The target was a KTSC domain-containing protein from Methanobrevibacter.

Target sequence: MERSPIESKDLCAVGYDENSKVLEVELKDGDVYHFARVPVKVHTKLMNVDDKETYFDRYVKNNYPHRKI

Starting antibody Fv, numbered sequentially along each chain: VH: EVQLVESGGALVQPGRSLRLSCAASGFTFSDYAMHWVRQAPGKGLEWVSGINIDGSSTGYADSVKGRFTISRDNAKNSLYLQVNSLRAEDTALYYCVKPTAENYDSSNFNGSLEYWGQGTLVTVSS VL: DIVMTQFPLSLPVTPGEPASISCRSSQSVVERSGINLLDWYLQKPGQSPQLLIYLVSFLDSGVPDRFSGSGSGTDFTLKISRVEAEDVGVYYCMQFLGPNTFGQGTRLEIK

Predicted complex (target, then binder):
């Protein structure tokens, strides 16, 4: 999945696939995760907030099923 | 709680028509694509049709193209399937199905099929 | 249309033993993003189908972790590490890259 770089303490880049509703997150340590069932509006908000780390930790990290890839 | 209640199935002769309905509740119906899936008695599952959130995009299995029409009424939280020119092979239990995730902004209706109704039985017999 | 072929079509198992069901697609079900658009459904006797595993390996809510899914491209596998009586039913794979198509089903039975 193509990823866009983001500025964050722990996050490196984010990709999103609207068709599957999968959010792909690359961490600074090199790990990559797929988060399932992520609405478009959650991805849009994540990309538009100033503090992406806090938004991710609060609204994404523990709210959607995920797998390491 | 998501609920999908199908109705309109009946015993009919070949060549007749029926209108199948699905009453939806427990979610914002207008945010989700919807599907019909059927199962002939003792047989497997066959996807029949899908519709996006505003009805601007629809799809049909080849076996029903030109005979079936999917539609929705978002004000009534209802999904419909007009089934025309019925054939014996259309005998099946017809399920109303909701995908897992919102299809907001999607031009298609693809998605995993998480919520299934109980089905409405269409029997086509001479 | 993408043809989905399951094997075996009938799977008698002894309780407590593992089970494995294969699904093969006539063409790749990988979309441009690299995501495999492949789900598994279970229809228990007398019930409507239920989503079991989505996008190859995500377990739907409430599905026990003795279920797992794997595969990519054209070849996919569902595994049950220890079959229980409640697992009886017909298992279907489905792709949704193209117009949705199901496999013909695998009937899991207790022998």
């Amino acid at each position: 999945m193509e990823r866009s770089p983001i500025e964050s303490k722990d996050l490196c880049a984010v990709g999103y696939d609207e068709n599957s509703k999968v959010l792909e997150v690359e961490l600074k340590d090199g790990d990559v995760y797929h988060f399932a069932r992520v609405p478009v509006k959650v991805h849009t908000k994540l990309m538009n907030v100033d503090d992406k780390e806090t938004y991710f930790d609060r609204y994404v990290k523990n709210n959607y099923p995920h797998r390491k890839i | 709680e998501v609920q999908l209640v199908e109705s309109g199935g009946a015993l009919v002769q070949p060549g007749r028509s029926l209108r199948l309905s699905c009453a939806a509740s427990g979610f914002t119906f207008s945010d989700y694509a919807m599907h019909w899936v059927r199962q002939a008695p003792g047989k497997g599952l066959e996807w029949v049709s899908g519709i996006n959130i505003d009805g601007s995009s629809t799809g049909y299995a080849d076996s029903v193209k030109g005979r079936f029409t999917i539609s929705r009424d978002n004000a009534k939280n209802s999904l419909y399937l007009q089934v025309n020119s019925l054939r014996a092979e259309d005998t099946a239990l017809y399920y109303c199905v909701k995908p897992t995730a919102e299809n907001y902004d999607s031009s298609n209706f693809n998605g995993s099929l998480e919520y299934w109704g109980q089905g409405t039985l269409v029997t086509v017999s001479s | 249309d993408i043809v989905m072929t399951q094997f075996p079509l009938s799977l008698p198992v002894t309780p407590g033993e593992p089970a494995s069901i294969s699904c093969r697609s006539s063409q790749s079900v990988v979309e441009r993003s690299g995501i495999n658009l492949l789900d598994w459904y279970l229809q228990k006797p007398g019930q409507s189908p239920q989503l079991l595993i989505y996008l190859v390996s995500f377990l739907d809510s409430g599905v026990p972790d003795r279920f797992s899914g794997s595969g990519s491209g054209t070849d996919f596998t569902l595994k049950i590490s220890r079959v229980e009586a409640e697992d009886v039913g017909v298992y279907y794979c489905m792709q949704f890259l193209g117009p949705n198509t199901f496999g013909q089903g695998t009937r899991l039975e207790i022998k």

Nothing was measured in the laboratory; all structures and effects on binding were predicted by a model.

## Candidate 1: heavy p.Asn110His

Heavy p.Asn110His changed a CDR-H3 residue that only grazed target Asn19. Predicted affinity was essentially unchanged, and the starting design remained the parent, the design on which further swaps were made. Histidine grazed the same residue, while heavy Asp105 came near the like charge of target Glu18. So marginal a contact probably contributed little with either side chain.

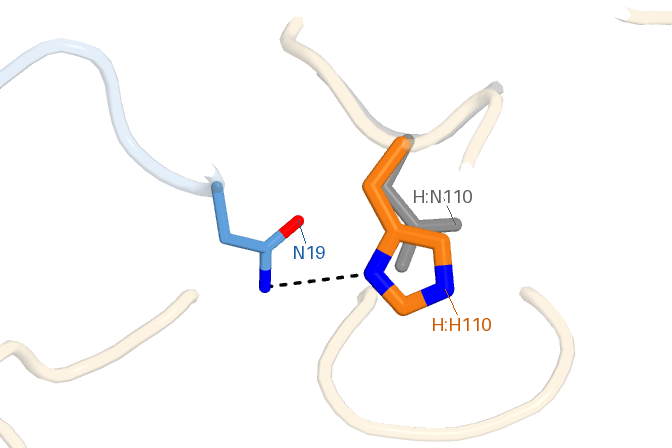
Heavy p.Asn110His beside target Asn19, with the old side chain gray, the new one orange and the target residue blue. Dashes in these pictures mark polar contacts in a single prediction; the discussion ignores those that don't recur across predictions.

## Candidate 2: heavy p.Tyr104Lys

Heavy p.Tyr104Lys replaced a CDR-H3 tyrosine that had no consistent contact with the target. The candidate was predicted to bind about as well as the parent, which was kept. Lysine found no steady partner either, which may be why trading a ring for a positive charge mattered so little.

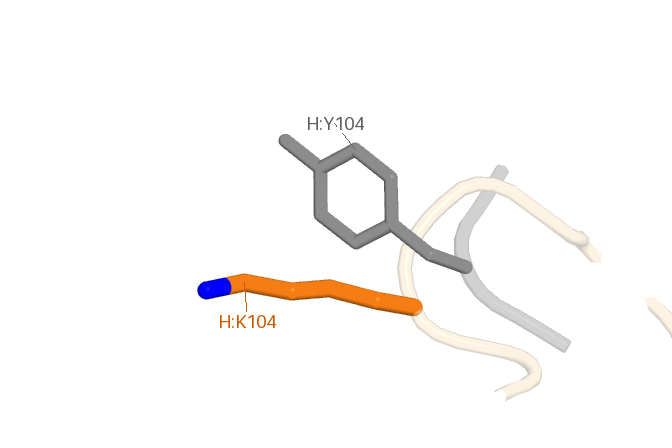
Heavy p.Tyr104Lys, with no target residue near enough to be drawn.

## Candidate 3: light p.Phe58Glu

Light p.Phe58Glu replaced a CDR-L2 ring that lay against target Ala36, Pro65, His66 and Arg67. Predicted affinity decreased sharply, and the swap was dropped. The model could no longer place the antibody with confidence. Although glutamate could in principle pair with arginine, this patch probably needed the broad nonpolar face of the ring.

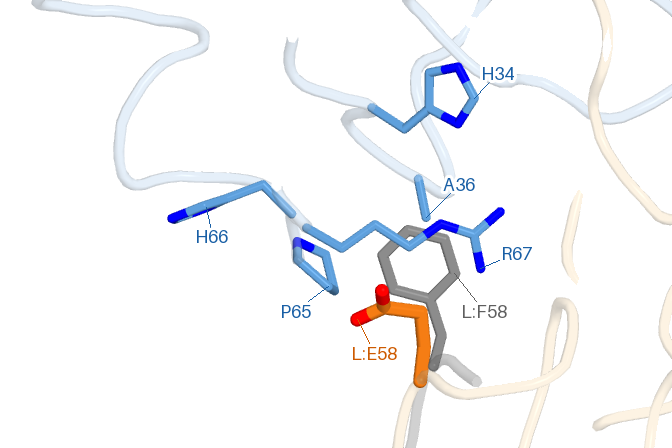
Light p.Phe58Glu laid onto the parent's pose, with target His34, Ala36, Pro65, His66 and Arg67.

## Candidate 4: light p.Ser33Asn and p.Pro99Leu

Light p.Ser33Asn and p.Pro99Leu came together. In CDR-L1, Ser33 touched target Met1 and Asp17, with a backbone-to-backbone hydrogen bond to the first and a hydrogen bond to the second; Pro99 in CDR-L3 had no steady contact. The pair was predicted to bind better and became the parent.

Light Asn33 kept those contacts except the backbone bond, and light Leu99 found no lasting partner. Heavy Tyr104 settled against target Val40, while the heavy Glu102 salt bridge to target Lys41 and the light Glu31 hydrogen bond to target Asn19 disappeared. These mixed changes did not explain the gain, and neither swap could be credited alone.

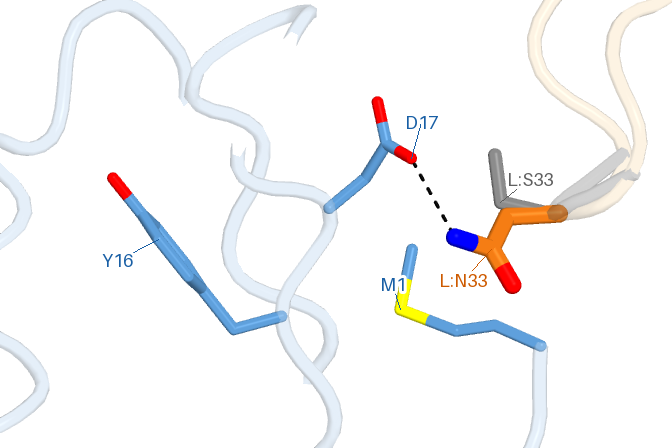
Light p.Ser33Asn with target Met1, Tyr16 and Asp17.

## Candidate 5: light p.Leu55Ile and p.Ser57Asp

Light p.Leu55Ile and p.Ser57Asp altered two CDR-L2 residues that hydrogen-bonded to target Arg67, the leucine by a backbone bond. This candidate was predicted to bind far more weakly, so neither swap was kept. Light Ile55 lost its bond and rested on target Ser20, as did light Leu37. Light Asp57 made a backbone hydrogen bond to target Arg67 but no salt bridge. Isoleucine's branching near the backbone or an uncompensated charge could have been responsible.

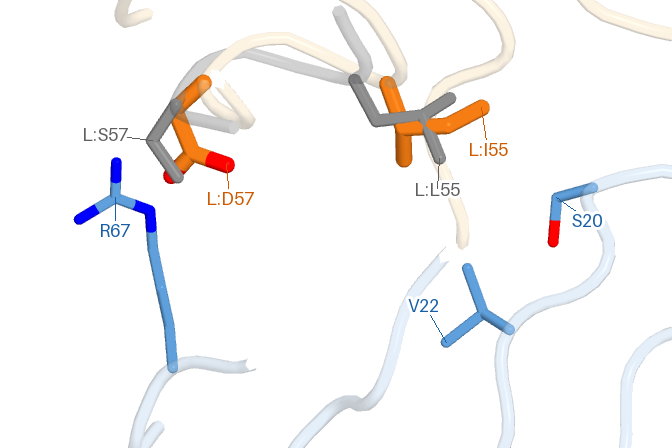
Light p.Leu55Ile and p.Ser57Asp with target Ser20, Val22 and Arg67.

## Candidate 6: light p.Leu37Ile

Light p.Leu37Ile reshaped a CDR-L1 side chain that just reached target Ser20. Predicted affinity was lower, and the parent stayed. Isoleucine brushed target Asn19 and Ser20. Heavy Glu102 and Tyr104 engaged target Lys41 and heavy Asn110 bonded to target Asn19, while heavy Glu102 lost a backbone hydrogen bond to target Lys21. The contacts gave no clear reason for the decline.

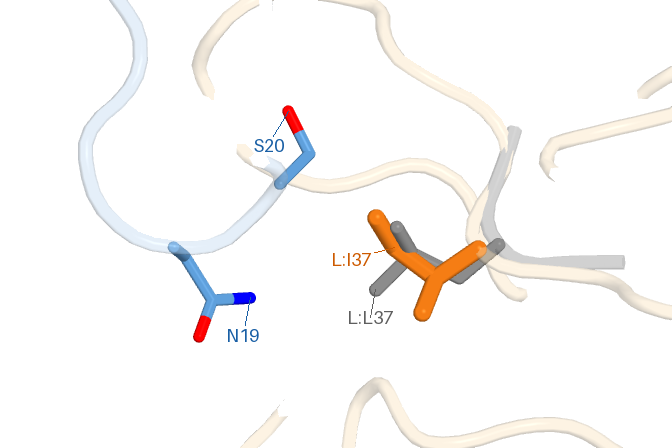
Light p.Leu37Ile with target Asn19 and Ser20.

## Candidate 7: light p.Ile35Glu

Light p.Ile35Glu put an acid in CDR-L1 where isoleucine nestled among target Met1, Asp17, Ser20 and Val22. The candidate was predicted to bind much worse and was discarded. No reliable arrangement of the complex emerged. A carboxylate here would probably have to shed water against nonpolar side chains while also being repelled by target Asp17.

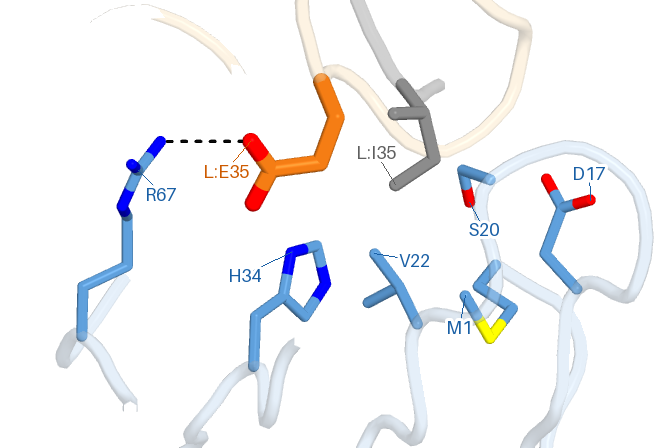
Light p.Ile35Glu with target Met1, Asp17, Ser20, Val22, His34 and Arg67.

## Candidate 8: light p.Val56Ser

Light p.Val56Ser changed a CDR-L2 valine that made no regular contact with the target. Predicted affinity decreased, so valine was retained. Serine skimmed target Arg67, and heavy Glu102 lost its backbone hydrogen bond to target Lys21. Direct contacts explained little; valine may have supported the loop shape that presented its neighbors to the target.

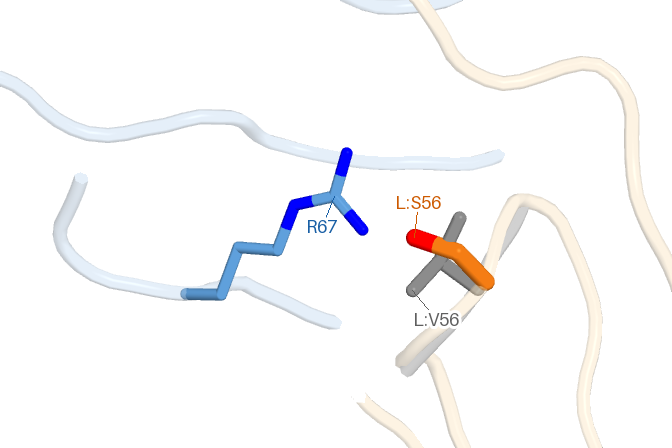
Light p.Val56Ser with target Arg67.

## Candidate 9: light p.Tyr54Asn and p.Phe58Leu

Light p.Tyr54Asn and p.Phe58Leu exchanged two aromatic residues at once. The framework tyrosine lay against target Ala36 and Arg37 and hydrogen-bonded to the latter, while the phenylalanine covered target His34, Ala36, Pro65, His66 and Arg67. Predicted affinity was far lower, and the parent was kept. The modelled placement was too uncertain to assign new contacts. The smaller side chains probably could not cover the same surface, though the share of each swap was unknown.

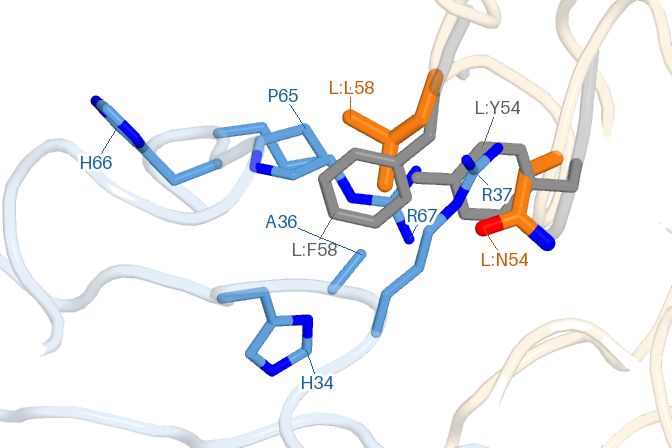
Light p.Tyr54Asn and p.Phe58Leu with target His34, Ala36, Arg37, Pro65, His66 and Arg67.

## Candidate 10: light p.Glu31Asn

Light p.Glu31Asn put a neutral amide in place of a CDR-L1 glutamate that sat close to another acid, target Asp17. The candidate was predicted to bind much more tightly and became the new parent. Light Asn31 hydrogen-bonded to target Asp17, so a single swap appeared to turn repulsion into attraction. Light Phe58 no longer touched target His34, a contact that was apparently dispensable.

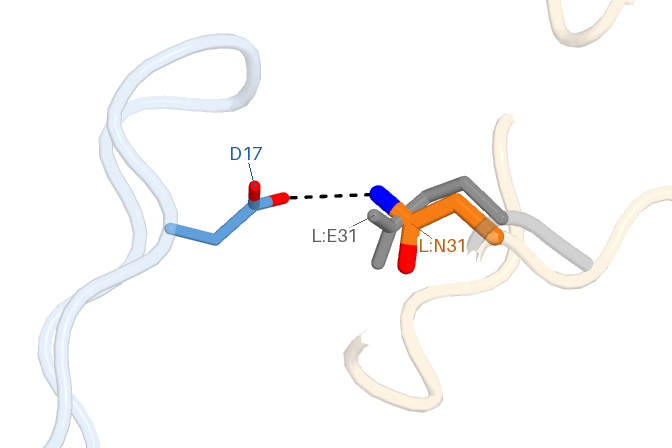
Light p.Glu31Asn with target Asp17.

## Candidate 11: light p.Tyr54Pro

Light p.Tyr54Pro replaced the tyrosine that leaned on target Ala36 and Arg37 and bonded to that arginine. Predicted affinity decreased steeply, and the swap was rejected. Proline made no stable contact with the target. Light Leu37 reached target Ser20 and light Phe58 regained target His34, but these probably could not replace the ring's packing. Proline may also have strained the backbone.

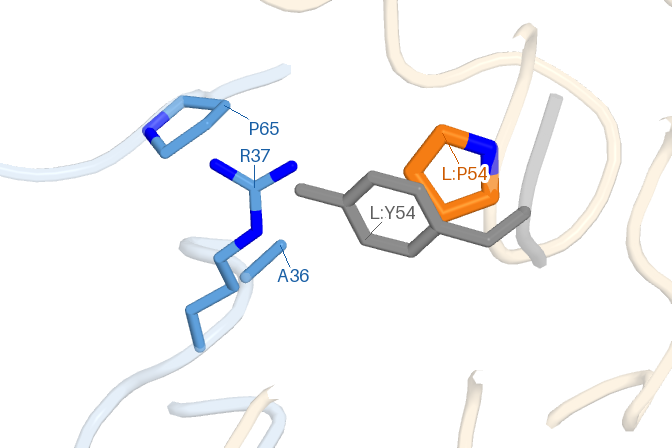
Light p.Tyr54Pro with target Ala36, Arg37 and Pro65.

## Candidate 12: light p.Ile35Met

Light p.Ile35Met lengthened a side chain that, in this parent, touched target Met1, Asp17 and Val22. The candidate was predicted to bind more weakly and was not carried forward. Methionine kept those contacts and added target Ser20 and His34, while heavy Glu102 paired with target Lys41 and light Leu37 met target Ser20. The wider contact did not account for the result. Compact, branched isoleucine may have fitted better, with less flexibility to lose.

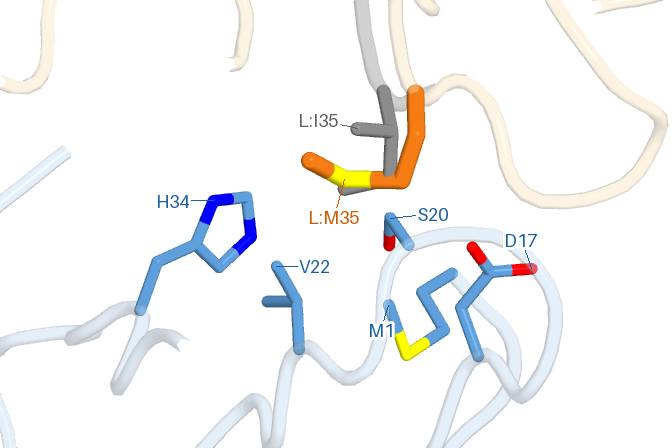
Light p.Ile35Met with target Met1, Asp17, Ser20, Val22 and His34.

## Candidate 13: light p.Tyr54Ser and p.Asp60Glu

Light p.Tyr54Ser and p.Asp60Glu changed two partners of target Arg37. The tyrosine supplied packing and a hydrogen bond and also touched target Ala36; the CDR-L2 aspartate supplied a salt bridge. Together the swaps were predicted to make the antibody bind far worse, and both were dropped. Light Glu60 preserved the bridge, but light Ser54 had no steady contact. Among other shifts, heavy Asp105 approached the like-charged target Glu18. The missing ring was the likelier cause, though this pair alone could not establish that.

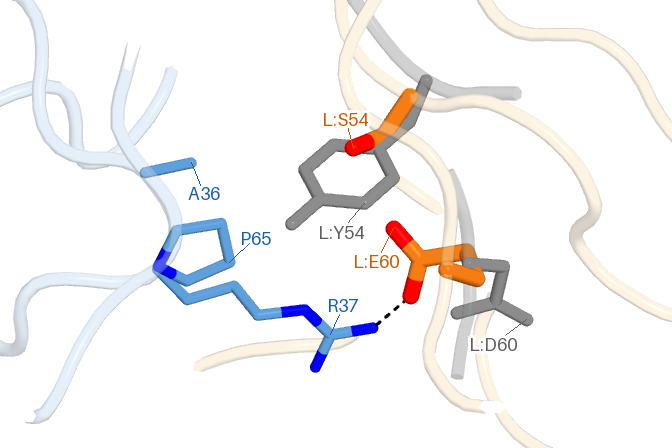
Light p.Tyr54Ser and p.Asp60Glu with target Ala36, Arg37 and Pro65.

## Candidate 14: light p.Asp60Glu

Light p.Asp60Glu, now alone, extended the acid paired with target Arg37 by one carbon. Predicted affinity held about level, and the parent stayed. The salt bridge survived, although light Tyr54 lost its hydrogen bond to the same arginine. This pointed to light p.Tyr54Ser as the damaging swap in the previous candidate, and suggested that the tyrosine's packing mattered more than its hydrogen bond.

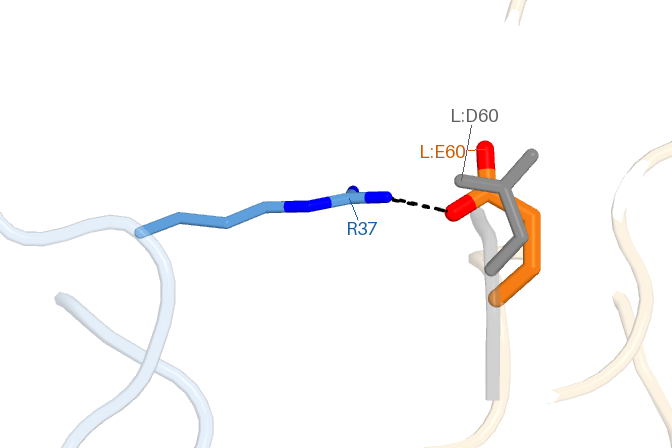
Light p.Asp60Glu with target Arg37.

## Candidate 15: light p.Asn33Ser

Light p.Asn33Ser restored the original residue where asparagine touched target Met1 and Asp17 and hydrogen-bonded to the aspartate. The candidate was predicted to bind about equally well, so asparagine remained. Serine kept these contacts and recovered the backbone bond to target Met1. Either small polar residue seemed adequate, at least alongside light Asn31. The gain in candidate 4 may therefore have involved light Leu99, which was never tested alone.

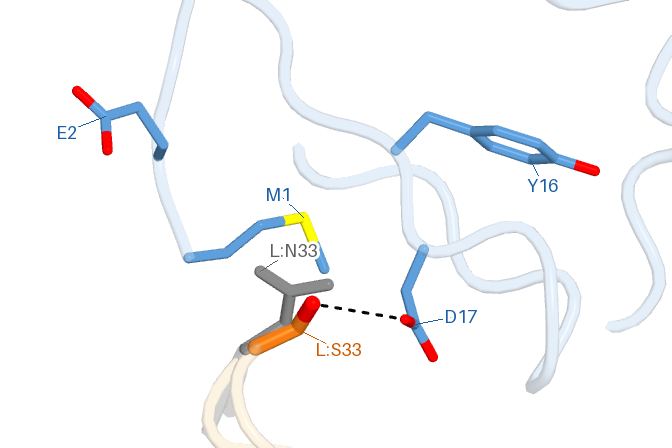
Light p.Asn33Ser with target Met1, Glu2, Tyr16 and Asp17.

## Candidate 16: light p.Tyr54Glu

Light p.Tyr54Glu placed a negative charge where tyrosine rested on target Ala36 and Arg37 and hydrogen-bonded to the arginine. Predicted affinity was much lower, and tyrosine was retained. Glutamate did contact target Arg37 and formed a salt bridge with it, and light Phe58 reached target His34, but the packing of position 54 on target Ala36 was gone. With light Asp60 and heavy Glu114 already serving the arginine, another acid probably offered less than the ring had.

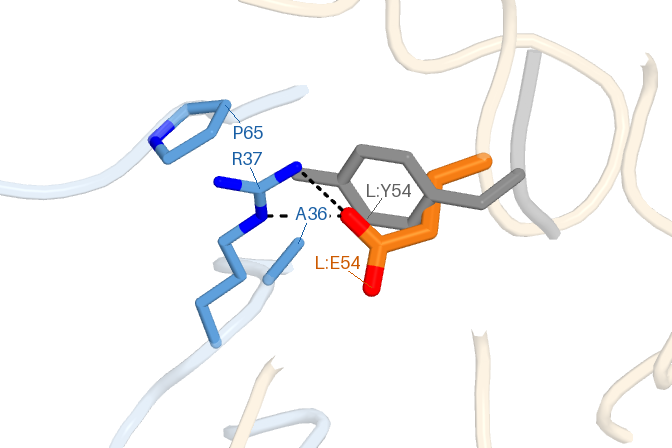
Light p.Tyr54Glu with target Ala36, Arg37 and Pro65.

## The resulting design and what the predictions favored

The best design was candidate 10, carrying light p.Glu31Asn, p.Ser33Asn and p.Pro99Leu with an unchanged heavy chain. It was predicted to bind far better than the starting antibody, and its interface was modelled with confidence.

Final sequence: VH: EVQLVESGGALVQPGRSLRLSCAASGFTFSDYAMHWVRQAPGKGLEWVSGINIDGSSTGYADSVKGRFTISRDNAKNSLYLQVNSLRAEDTALYYCVKPTAENYDSSNFNGSLEYWGQGTLVTVSS VL: DIVMTQFPLSLPVTPGEPASISCRSSQSVVNRNGINLLDWYLQKPGQSPQLLIYLVSFLDSGVPDRFSGSGSGTDFTLKISRVEAEDVGVYYCMQFLGLNTFGQGTRLEIK

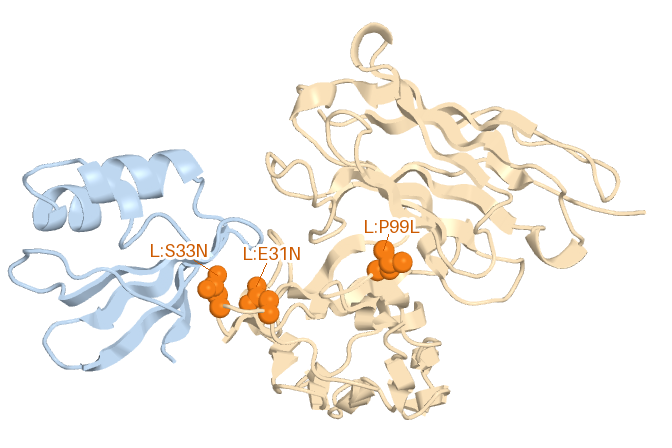
The whole final complex, with the target pale blue, the antibody pale orange and the side chains that differ from the start as orange spheres.

Around target Asp17, the predictions favored neutral hydrogen-bond donors over acids. Asparagine at light 31 gave the clearest gain, and either asparagine or serine served at light 33. Next to them, light 35 did best as isoleucine against target Met1 and Val22, with predicted affinity lower for methionine and far lower for glutamate.

Across target Ala36, Arg37 and Pro65 to Arg67, the predictions favored the aromatic rings of light Tyr54 and Phe58. Every candidate that lacked either was predicted to bind far more weakly, even when a new salt bridge formed. Target Arg37 was matched by an acid of either length at light 60, along with heavy Glu114 and Thr100. Those heavy residues were never varied, nor were heavy Ala101 on target Lys21 and heavy Asn108 on target Asn19.

The predictions also favored keeping light Leu37 and the light Leu55, Val56 and Ser57 stretch, whereas the swaps tried at heavy 104 and 110 made little difference. The main things to avoid were negative charge beside target Asp17, smaller or charged replacements for the two rings, and the assumption that more contacts would mean higher predicted affinity.